A phenylalanine on a loop near the target's N-terminus offers a binder an aromatic surface to lean against. The target is a putative F420-dependent oxidoreductase of the Rv2161c family, from Mycobacteriales, and the binder is a 64-residue minibinder. Every structure and binding effect here is a computer prediction, not a measurement.

Target sequence: MQFWSGTAFLPTRDLTTIASLLDKNGFTGVFTSDHLIYPRELRTPYPLTGDKPPWLPETQWPDSWVTIGALAAVTTRLRFSNAVYIVGARPLLEVAKQVATAAALSDGRVSLAVGTGWMREEFELLGQDFDNRGPRTTEMIHALRALWQGGWVSWRGEFYDVPEIMIEPHPPAPVPILCGGESDVALKRAARDCDGWVGTYYSWDDAVAIVGRLKEFRRRYDRADEPFEVIVSLSDPPSVDLYRRAEDIGVTGVMCAPWRDGRYREGIERFADDIITRCG

Starting binder: MTIKERFDKLMKYFKDHGVDIDDIQEFIKNGGGDSSLSSKLDDDDMYQLLNLFDIMANFQDDDE

Co-folded model of the target and the binder:
């Protein structure tokens, strides 16, 4: 069982210290969240509230790849990923360069976990098309793998036409690409086009159901025997028995927030002692 | 259940425990530490607050 910690709502200046603690305490990795801006006039309602995001405008959301670069420099084993990164809100070649640079700096400890996003204003301000973000994300997944091979590479697809170019540094090993989302389209993208899937906040019964749907799609695409990461957060309190049961249904990693009483240091150490060291 | 239905259930849980959005925002502002909220919640309630943070940080819309 892999153990992944979040970074959300932590002060940006503390992230290197937190990553060092995670690395020393047997955590598998850390993931970043991707929120670019808080617009004063938000016309697109936040889907879960039907209104504004529930966090304040002053909430710190540091850039994923700048953050990962800094965390990689102060860690030796810790892996880095996203829950999730909105690739369709960025130019293809910028994503390609940023992730490849983080992969090189970390000696291959990064993966890319993609999502399609919700905030039209972010896409518009970044000059990217919101309405085609789904199929465009699918093409970006394949285009990125091609662009990271090293040497001269070109790409011609529905949305991107890249003449023969070279990107250096290129990743020292293939970068795993995971996908989030719980719609049939998102699960099919994960099963067909990705190396894994990331799911947010499930009760036990909902986790069993959605992992089962994911397995059905993987069988449909003849990919059931391939290595595949299934990383979820569970709503039930942490326990060794919970995570052994999760492993039995095909969960490969859990996203956890090991804070107790909001004290991340003590929470990290306690989670390691009570859970990580006791999991086989 | 959909992510929205799971979110609504969690928000109702906090409302039933006397915790509103302003209390949650105060907790976030303090980096998940030293707040009036942390002294009022038991360990299980604190874990549900961390679940709410996970949703808020990592939610993305997958309508296509």
């Amino acid at each position: 069982m892999q153990f992944w910690s979040g970074t959300a709502f932590l002060p940006t200046r503390d992230l290197t210290t937190i990553a060092s603690l995670l690395d020393k305490n047997g955590f598998t990795g850390v993931f970043t969240s991707d929120h670019l801006i808080y617009p004063r006039e938000l016309r697109t309602p936040y889907p879960l509230t039907g209104d504004k995001p529930p966090w304040l405008p002053e909430t710190q959301w540091p850039d994923s790849w700048v953050t990962i670069g800094a965390l990689a420099a102060v860690t030796t084993r810790l892996r880095f990923s996203n829950a999730v990164y909105i690739v369709g809100a960025r130019p293809l070649l910028e994503v390609a360069k940023q992730v490849a640079t983080a992969a090189a700096l970390s000696d291959g400890r990064v993966s890319l976990a993609v999502g399609t996003g919700w905030m039209r204003e972010e896409f518009e301000l970044l000059g990217q098309d919101f309405d085609n973000r789904g199929p465009r994300t699918t093409e970006m997944i394949h285009a990125l793998r091609a662009l990271w091979q090293g040497g001269w590479v070109s790409w011609r697809g529905e949305f991107y036409d890249v003449p023969e170019i070279m990107i250096e540094p290129h990743p020292p090993a293939p970068v795993p690409i995971l996908c989030g989302g719980e719609s049939d389209v998102a699960l099919k993208r994960a099963a067909r086009d990705c190396d894994g899937w990331v799911g947010t906040y499930y009760s036990w019964d909902d986790a069993v159901a959605i992992v089962g749907r994911l397995k059905e799609f993987r069988r449909r695409y003849d990919r059931a025997d391939e290595p595949f990461e299934v990383i979820v957060s569970l709503s039930d309190p942490p326990s060794v028995d919970l995570y052994r049961r999760a492993e039995d249904i095909g969960v490969t990693g859990v996203m956890c927030a090991p804070w107790r009483d909001g004290r991340y240091r003590e929470g990290i150490e306690r989670f390691a002692d009570d859970i990580i060291t006791r999991c086989g | 259940m959909t992510i929205k239905e799971r979110f609504d259930k969690l928000m109702k849980y906090f409302k039933d425990h006397g915790v509103d959005i302003d209390d949650i925002q105060e907790f976030i502002k303090n980096g998940g530490g030293d707040s009036s909220l942390s002294s009022k919640l038991d360990d299980d309630d604190m874990y549900q607050l961390l679940n709410l943070f996970d949703i808020m940080a990592n939610f993305q819309d997958d309508d296509e």

That phenylalanine is the target's F9. The binder meets it with helices 2 and 4, while helix 1 lies against target L48, E182 and Y201, and an acidic tail reaches target R133 and R189. Each mutant is compared with its parent, the best design so far.

## Three aromatic rings

With Q25Y, L50W and I55F, is predicted binding tightened or loosened? Loosened, by the look of it. In helix 2, Y25 gives up glutamine's hydrogen bond to the target's P54 backbone. In helix 4, W50 adds contact with target A257, and F55 with target L48 and T200. But the binder's N-terminus loses its bonds to target D206 and E182, perhaps outweighing the added surface.

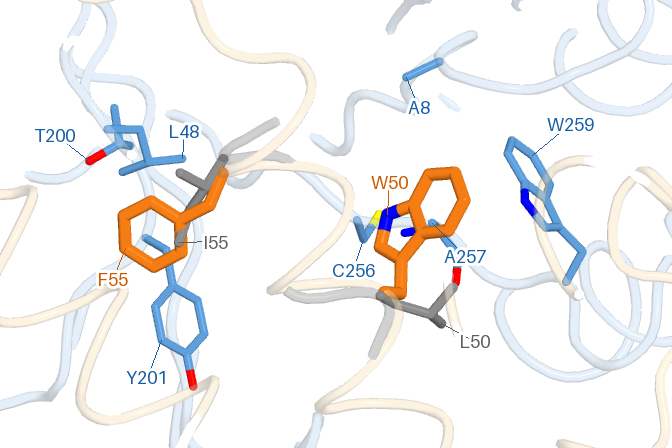
L50W and I55F near target Y201, A257 and W259, with old side chains gray, new ones orange and target residues blue. Throughout, dashed lines are the polar contacts of just the one model drawn; the discussion ignores those that don't recur across predictions.

## Helix 1 and a loop

Do I3T, F7L and D34E make the binder bind better? No, it is predicted to bind far worse. T3 trades nonpolar contact with target E182 for a hydrogen bond, L7 keeps target L48 but loses T49, and the loop residue E34 only grazes the target. Helix 1 may need its larger hydrophobic side chains.

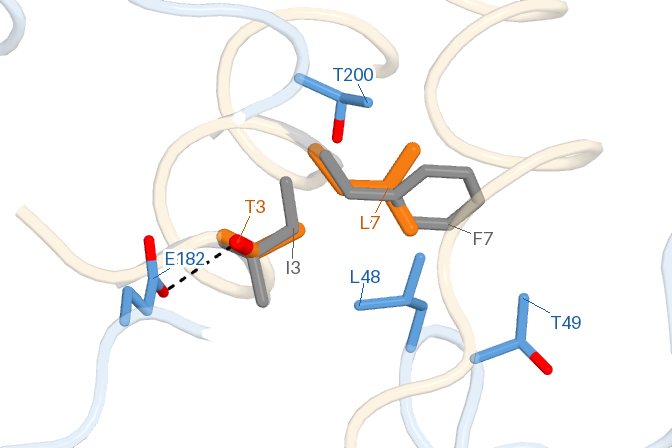
I3T and F7L beside target L48, T49 and E182.

## Two charges and a ring

What happens to binding with M1R, I55E and A57F? Computed binding decreases sharply. R1 forms a salt bridge with target D206, but E55 leaves target Y201 for S233 and M255. F57 reaches target Y46, P54 and W55, and the binder shifts, possibly to accommodate a ring where a methyl group sat.

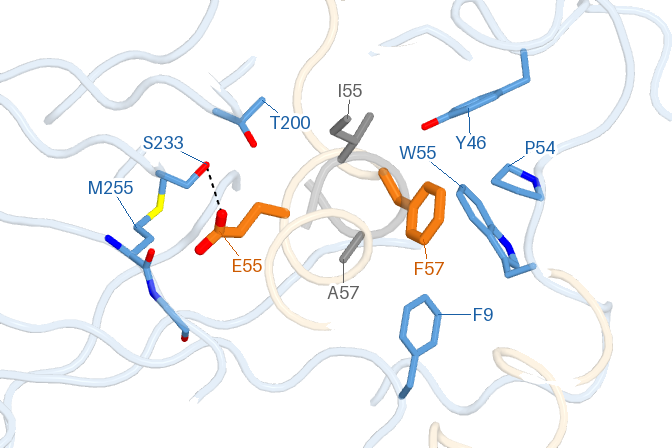
A57F and I55E among target F9, Y46, W55, S233 and M255.

## Both ends and helix 4

Do M1F, Q48D and E64N leave the target more firmly bound? No, less firmly in the model. F1 touches target D206 without the former backbone bond, and the shorter D48 loses its bond to the target's S235 backbone. Neutral N64 cannot keep the tail's salt bridge to target R189. These lost polar links are a plausible cause.

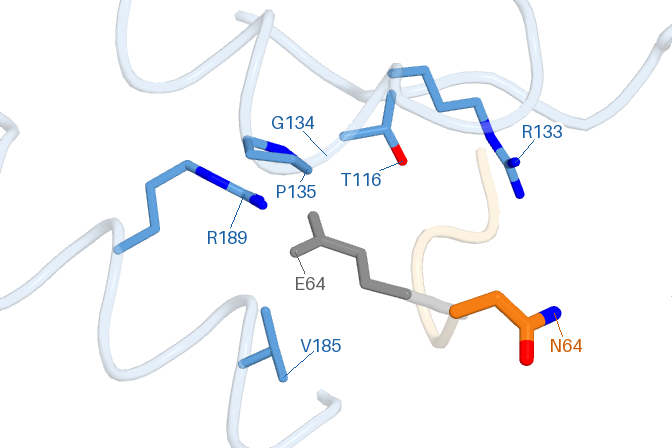
E64N near target G134, V185 and R189.

## Where helix 4 ends

Do F53M, N58G and F59L give the target a stronger partner? No, a weaker one is predicted. M53 still meets target F9, but G58 has no side chain to bond with target S33. L59 touches target V84, abandoning the Y46, P47 and L48 patch that suited a broad ring.

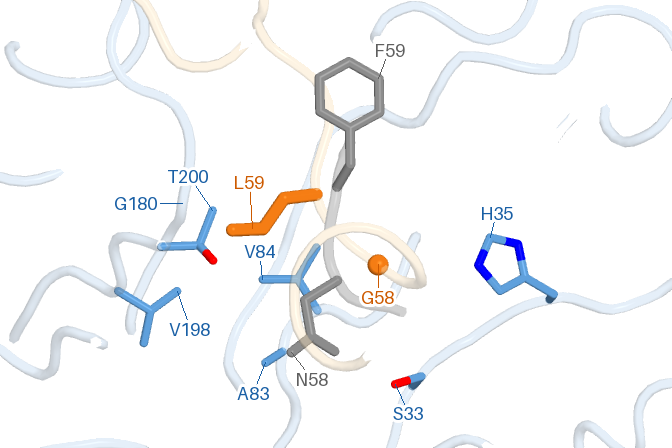
F59L and N58G near target S33, A83 and V84.

## Around target F9

With G32Q, D54L and M56I, does modelled binding tighten or loosen? It tightens. The loop residue Q32 exchanges glycine's backbone bond to target G262 for a bond to the A8 backbone and contact with F9 and L10. L54 gives up aspartate's bond to target S233 and nestles against F31, T200 and M255, largely nonpolar surroundings that probably suit leucine better than a charge. I56 keeps target F9 and P54. We cannot divide the credit, and all three replacements enter the parent.

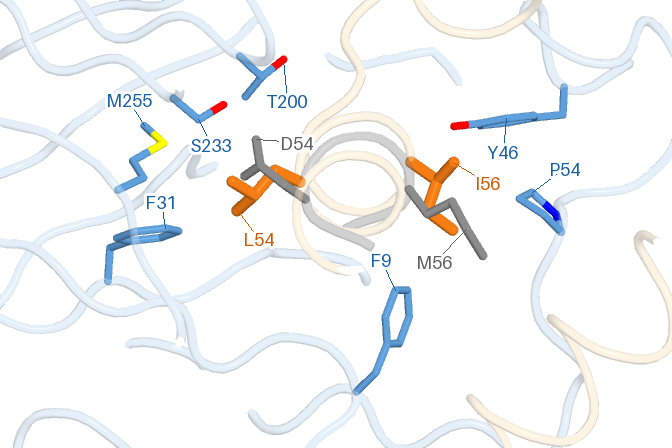
M56I and D54L among target F9, F31, P54, T200 and M255.

## Three charged positions

Is binding better with R6A, D44V and E64P? No, the prediction is far worse. In helix 1, R6 makes a salt bridge to target E182 and hydrogen bonds to T200, Y201 and Y202; alanine retains only a touch on Y201. P64 loses the bridge to target R189, while position 44 has little contact either way. The lost charge pairs likely matter most.

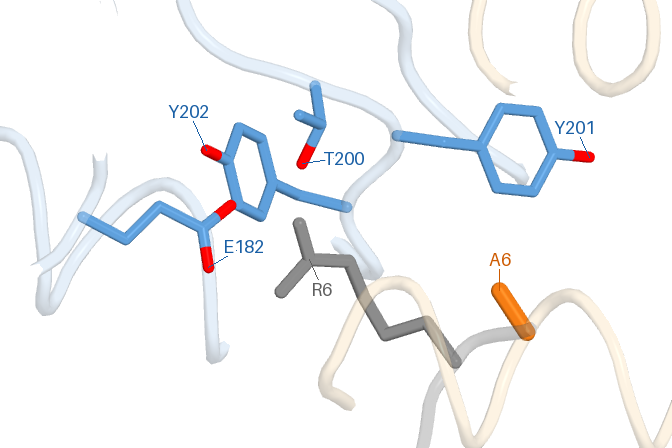
R6A beside target E182, T200, Y201 and Y202.

## Two aspartates and an isoleucine

What do D42K, I55T and D62S do to binding? It is expected to decrease. K42 loses a faint contact with target R260, and T55 offers target Y201 less nonpolar surface. In the tail, S62 leaves the target's E182 and S183 backbone for G117, W118 and R133. With new bonds replacing old, the contacts give no clear explanation.

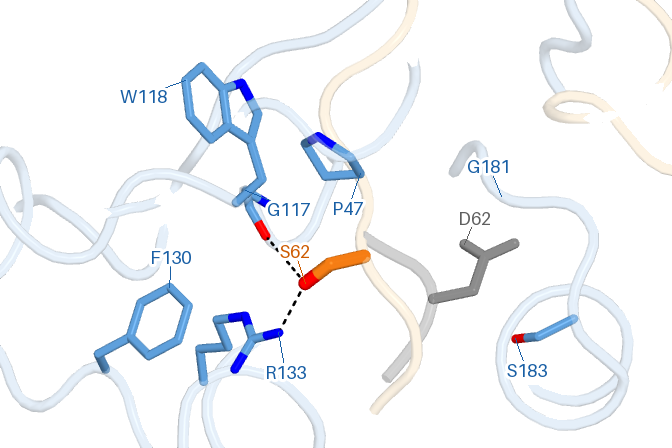
D62S among target G117, W118, R133 and S183.

## Neighbors in helix 4

Is the target held more firmly with K4Y, L54R and I55N? No, much less firmly, as computed. Y4 touches target P47 and L48 but loses lysine's bond to the L48 backbone. R54 leaves target F31, T200 and M255 for A257, and N55 bonds to target S233. New hydrogen bonds seem poor compensation for two hydrophobic side chains.

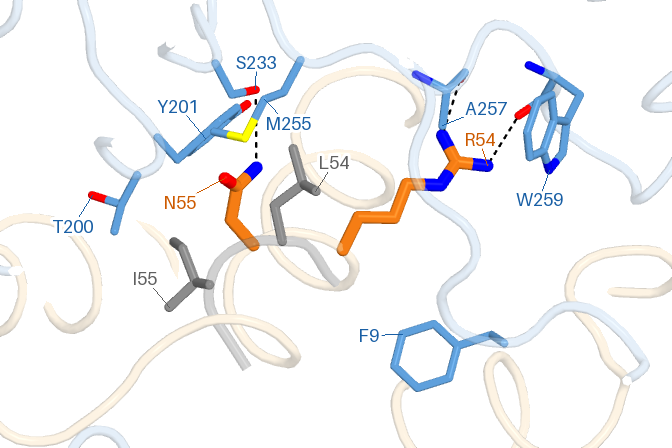
L54R and I55N near target Y201, S233, M255 and A257.

## A methionine and two small residues

Do I28M, N58A and Q60S make a stronger partner? Yes, a stronger one in the prediction. In helix 2, flexible M28 keeps target F9 and exchanges T59 for W55. A58 sheds asparagine's hydrogen bonds yet still touches target A83. S60 loses target V84 but bonds to the backbone of G117 as well as T116, suggesting that a small hydroxyl fits this loop. All three are carried forward.

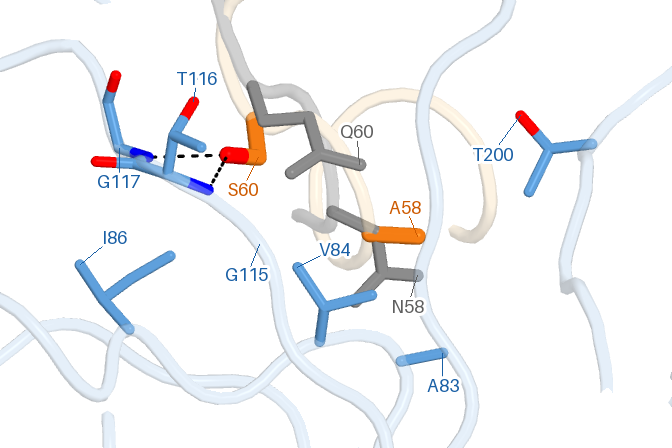
Q60S and N58A beside target A83, G115, T116 and G117.

## Small changes of shape

With F7V, A57T and D62E, is the predicted grip tighter or looser? Much looser. V7 loses target T49, as leucine did. Branched T57 meets target A8, S33 and W61, but loses F9 and its backbone bond to S33. E62 keeps its charge yet loses the target's E182 and S183 backbone, so length may matter there.

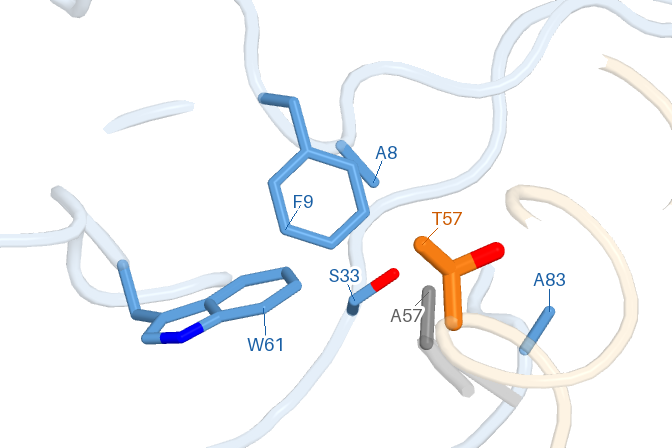
A57T among target A8, F9, S33 and W61.

## Three polar side chains

Do L10D, G33N and A57H improve binding? No, modelled binding is far worse. In helix 1, D10 swaps nonpolar contact with target Y201 for a hydrogen bond, and the loop residue N33 gains target D261. H57 makes no steady contact at all, again suggesting little room beyond alanine.

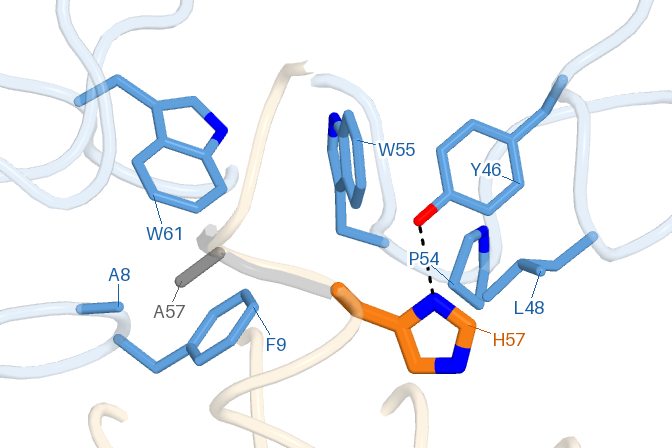
A57H near target F9, Y46, W55 and W61.

## A lysine, a tyrosine and the tail

What becomes of binding with K4G, Y47I and D63F? The model shows a large decrease. G4 loses the bond to the target's L48 backbone. In helix 4, Y47 bonds to the target's L234 and D236 backbone and rests on P237 and P238; isoleucine, lacking ring and hydroxyl, does neither. F63 trades a salt bridge with target R189 for contact with L48. Any of these losses could contribute.

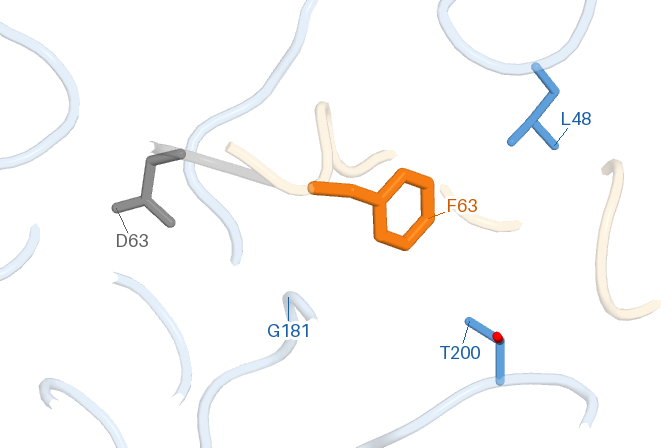
D63F with target L48, G181 and T200, the old binder laid onto the new pose.

## Two loop positions and position 56

Do T2R, L41E and I56F hold the target more firmly? No, far less firmly, by prediction. R2 only brushes the target, and E41, like the leucine before it, has no steady contact. F56 keeps target P54 and W55 and gains a backbone bond to H35, but loses F9. That points tentatively to a poor fit for the ring.

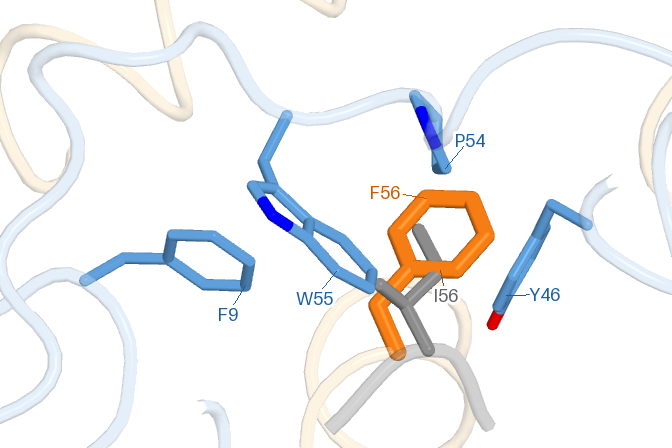
I56F beside target F9, P54 and W55.

## Moving lysines

Do K9Y, K29A and L50K give the target a stronger partner? Yes, the computed partner is stronger. Y9 in helix 1 just grazes target Y201, and A29 in helix 2 keeps target L56 while losing E58. K50 retains leucine's contact with target A257, adds W259, and bonds to the W259 and R260 backbone. A long chain with an amine tip may supply what neither leucine nor tryptophan could. All three are kept.

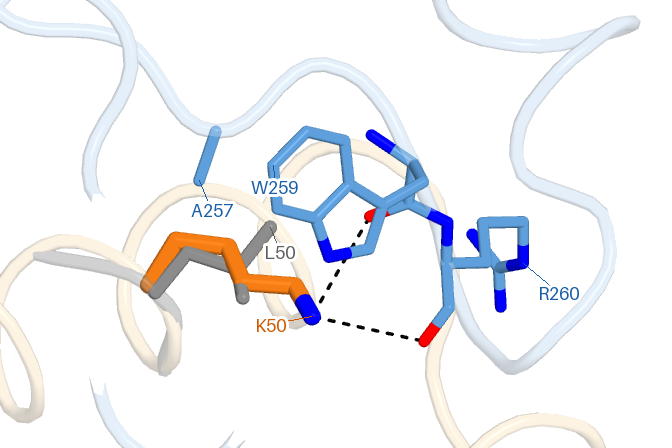
L50K beside target A257, W259 and R260.

## What the target wants

The best design carries G32Q, D54L, M56I, I28M, N58A, Q60S, K9Y, K29A and L50K, and is predicted to bind far better than the start.

Final binder: MTIKERFDYLMKYFKDHGVDIDDIQEFMANGQGDSSLSSKLDDDDMYQLKNLFLIIAAFSDDDE

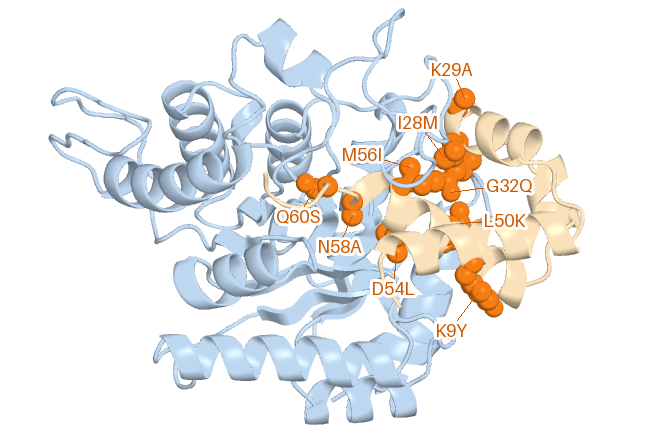
The whole final complex, with the target pale blue, the binder pale orange and side chains that differ from the start as orange spheres.

Because replacements come in threes, preferences at single positions are inferences. The predictions favor nonpolar side chains around target F9, from binder M28, F53, I56 and a small A57. They favor leucine at binder position 54 against target F31, binder L10 and I55 against target Y201, and rings at binder positions 7 and 59 beside target L48.

Among polar contacts, they favor binder R6 paired with target E182, an acidic tail reaching target R189, and side chains that bond to the target's backbone: binder K4, Q32, Y47, Q48, K50 and S60. They discourage enlarging binder position 57, placing a ring at 56, putting charged or polar groups at 54 and 55, shrinking F7 or F59, and removing the charges that form salt bridges.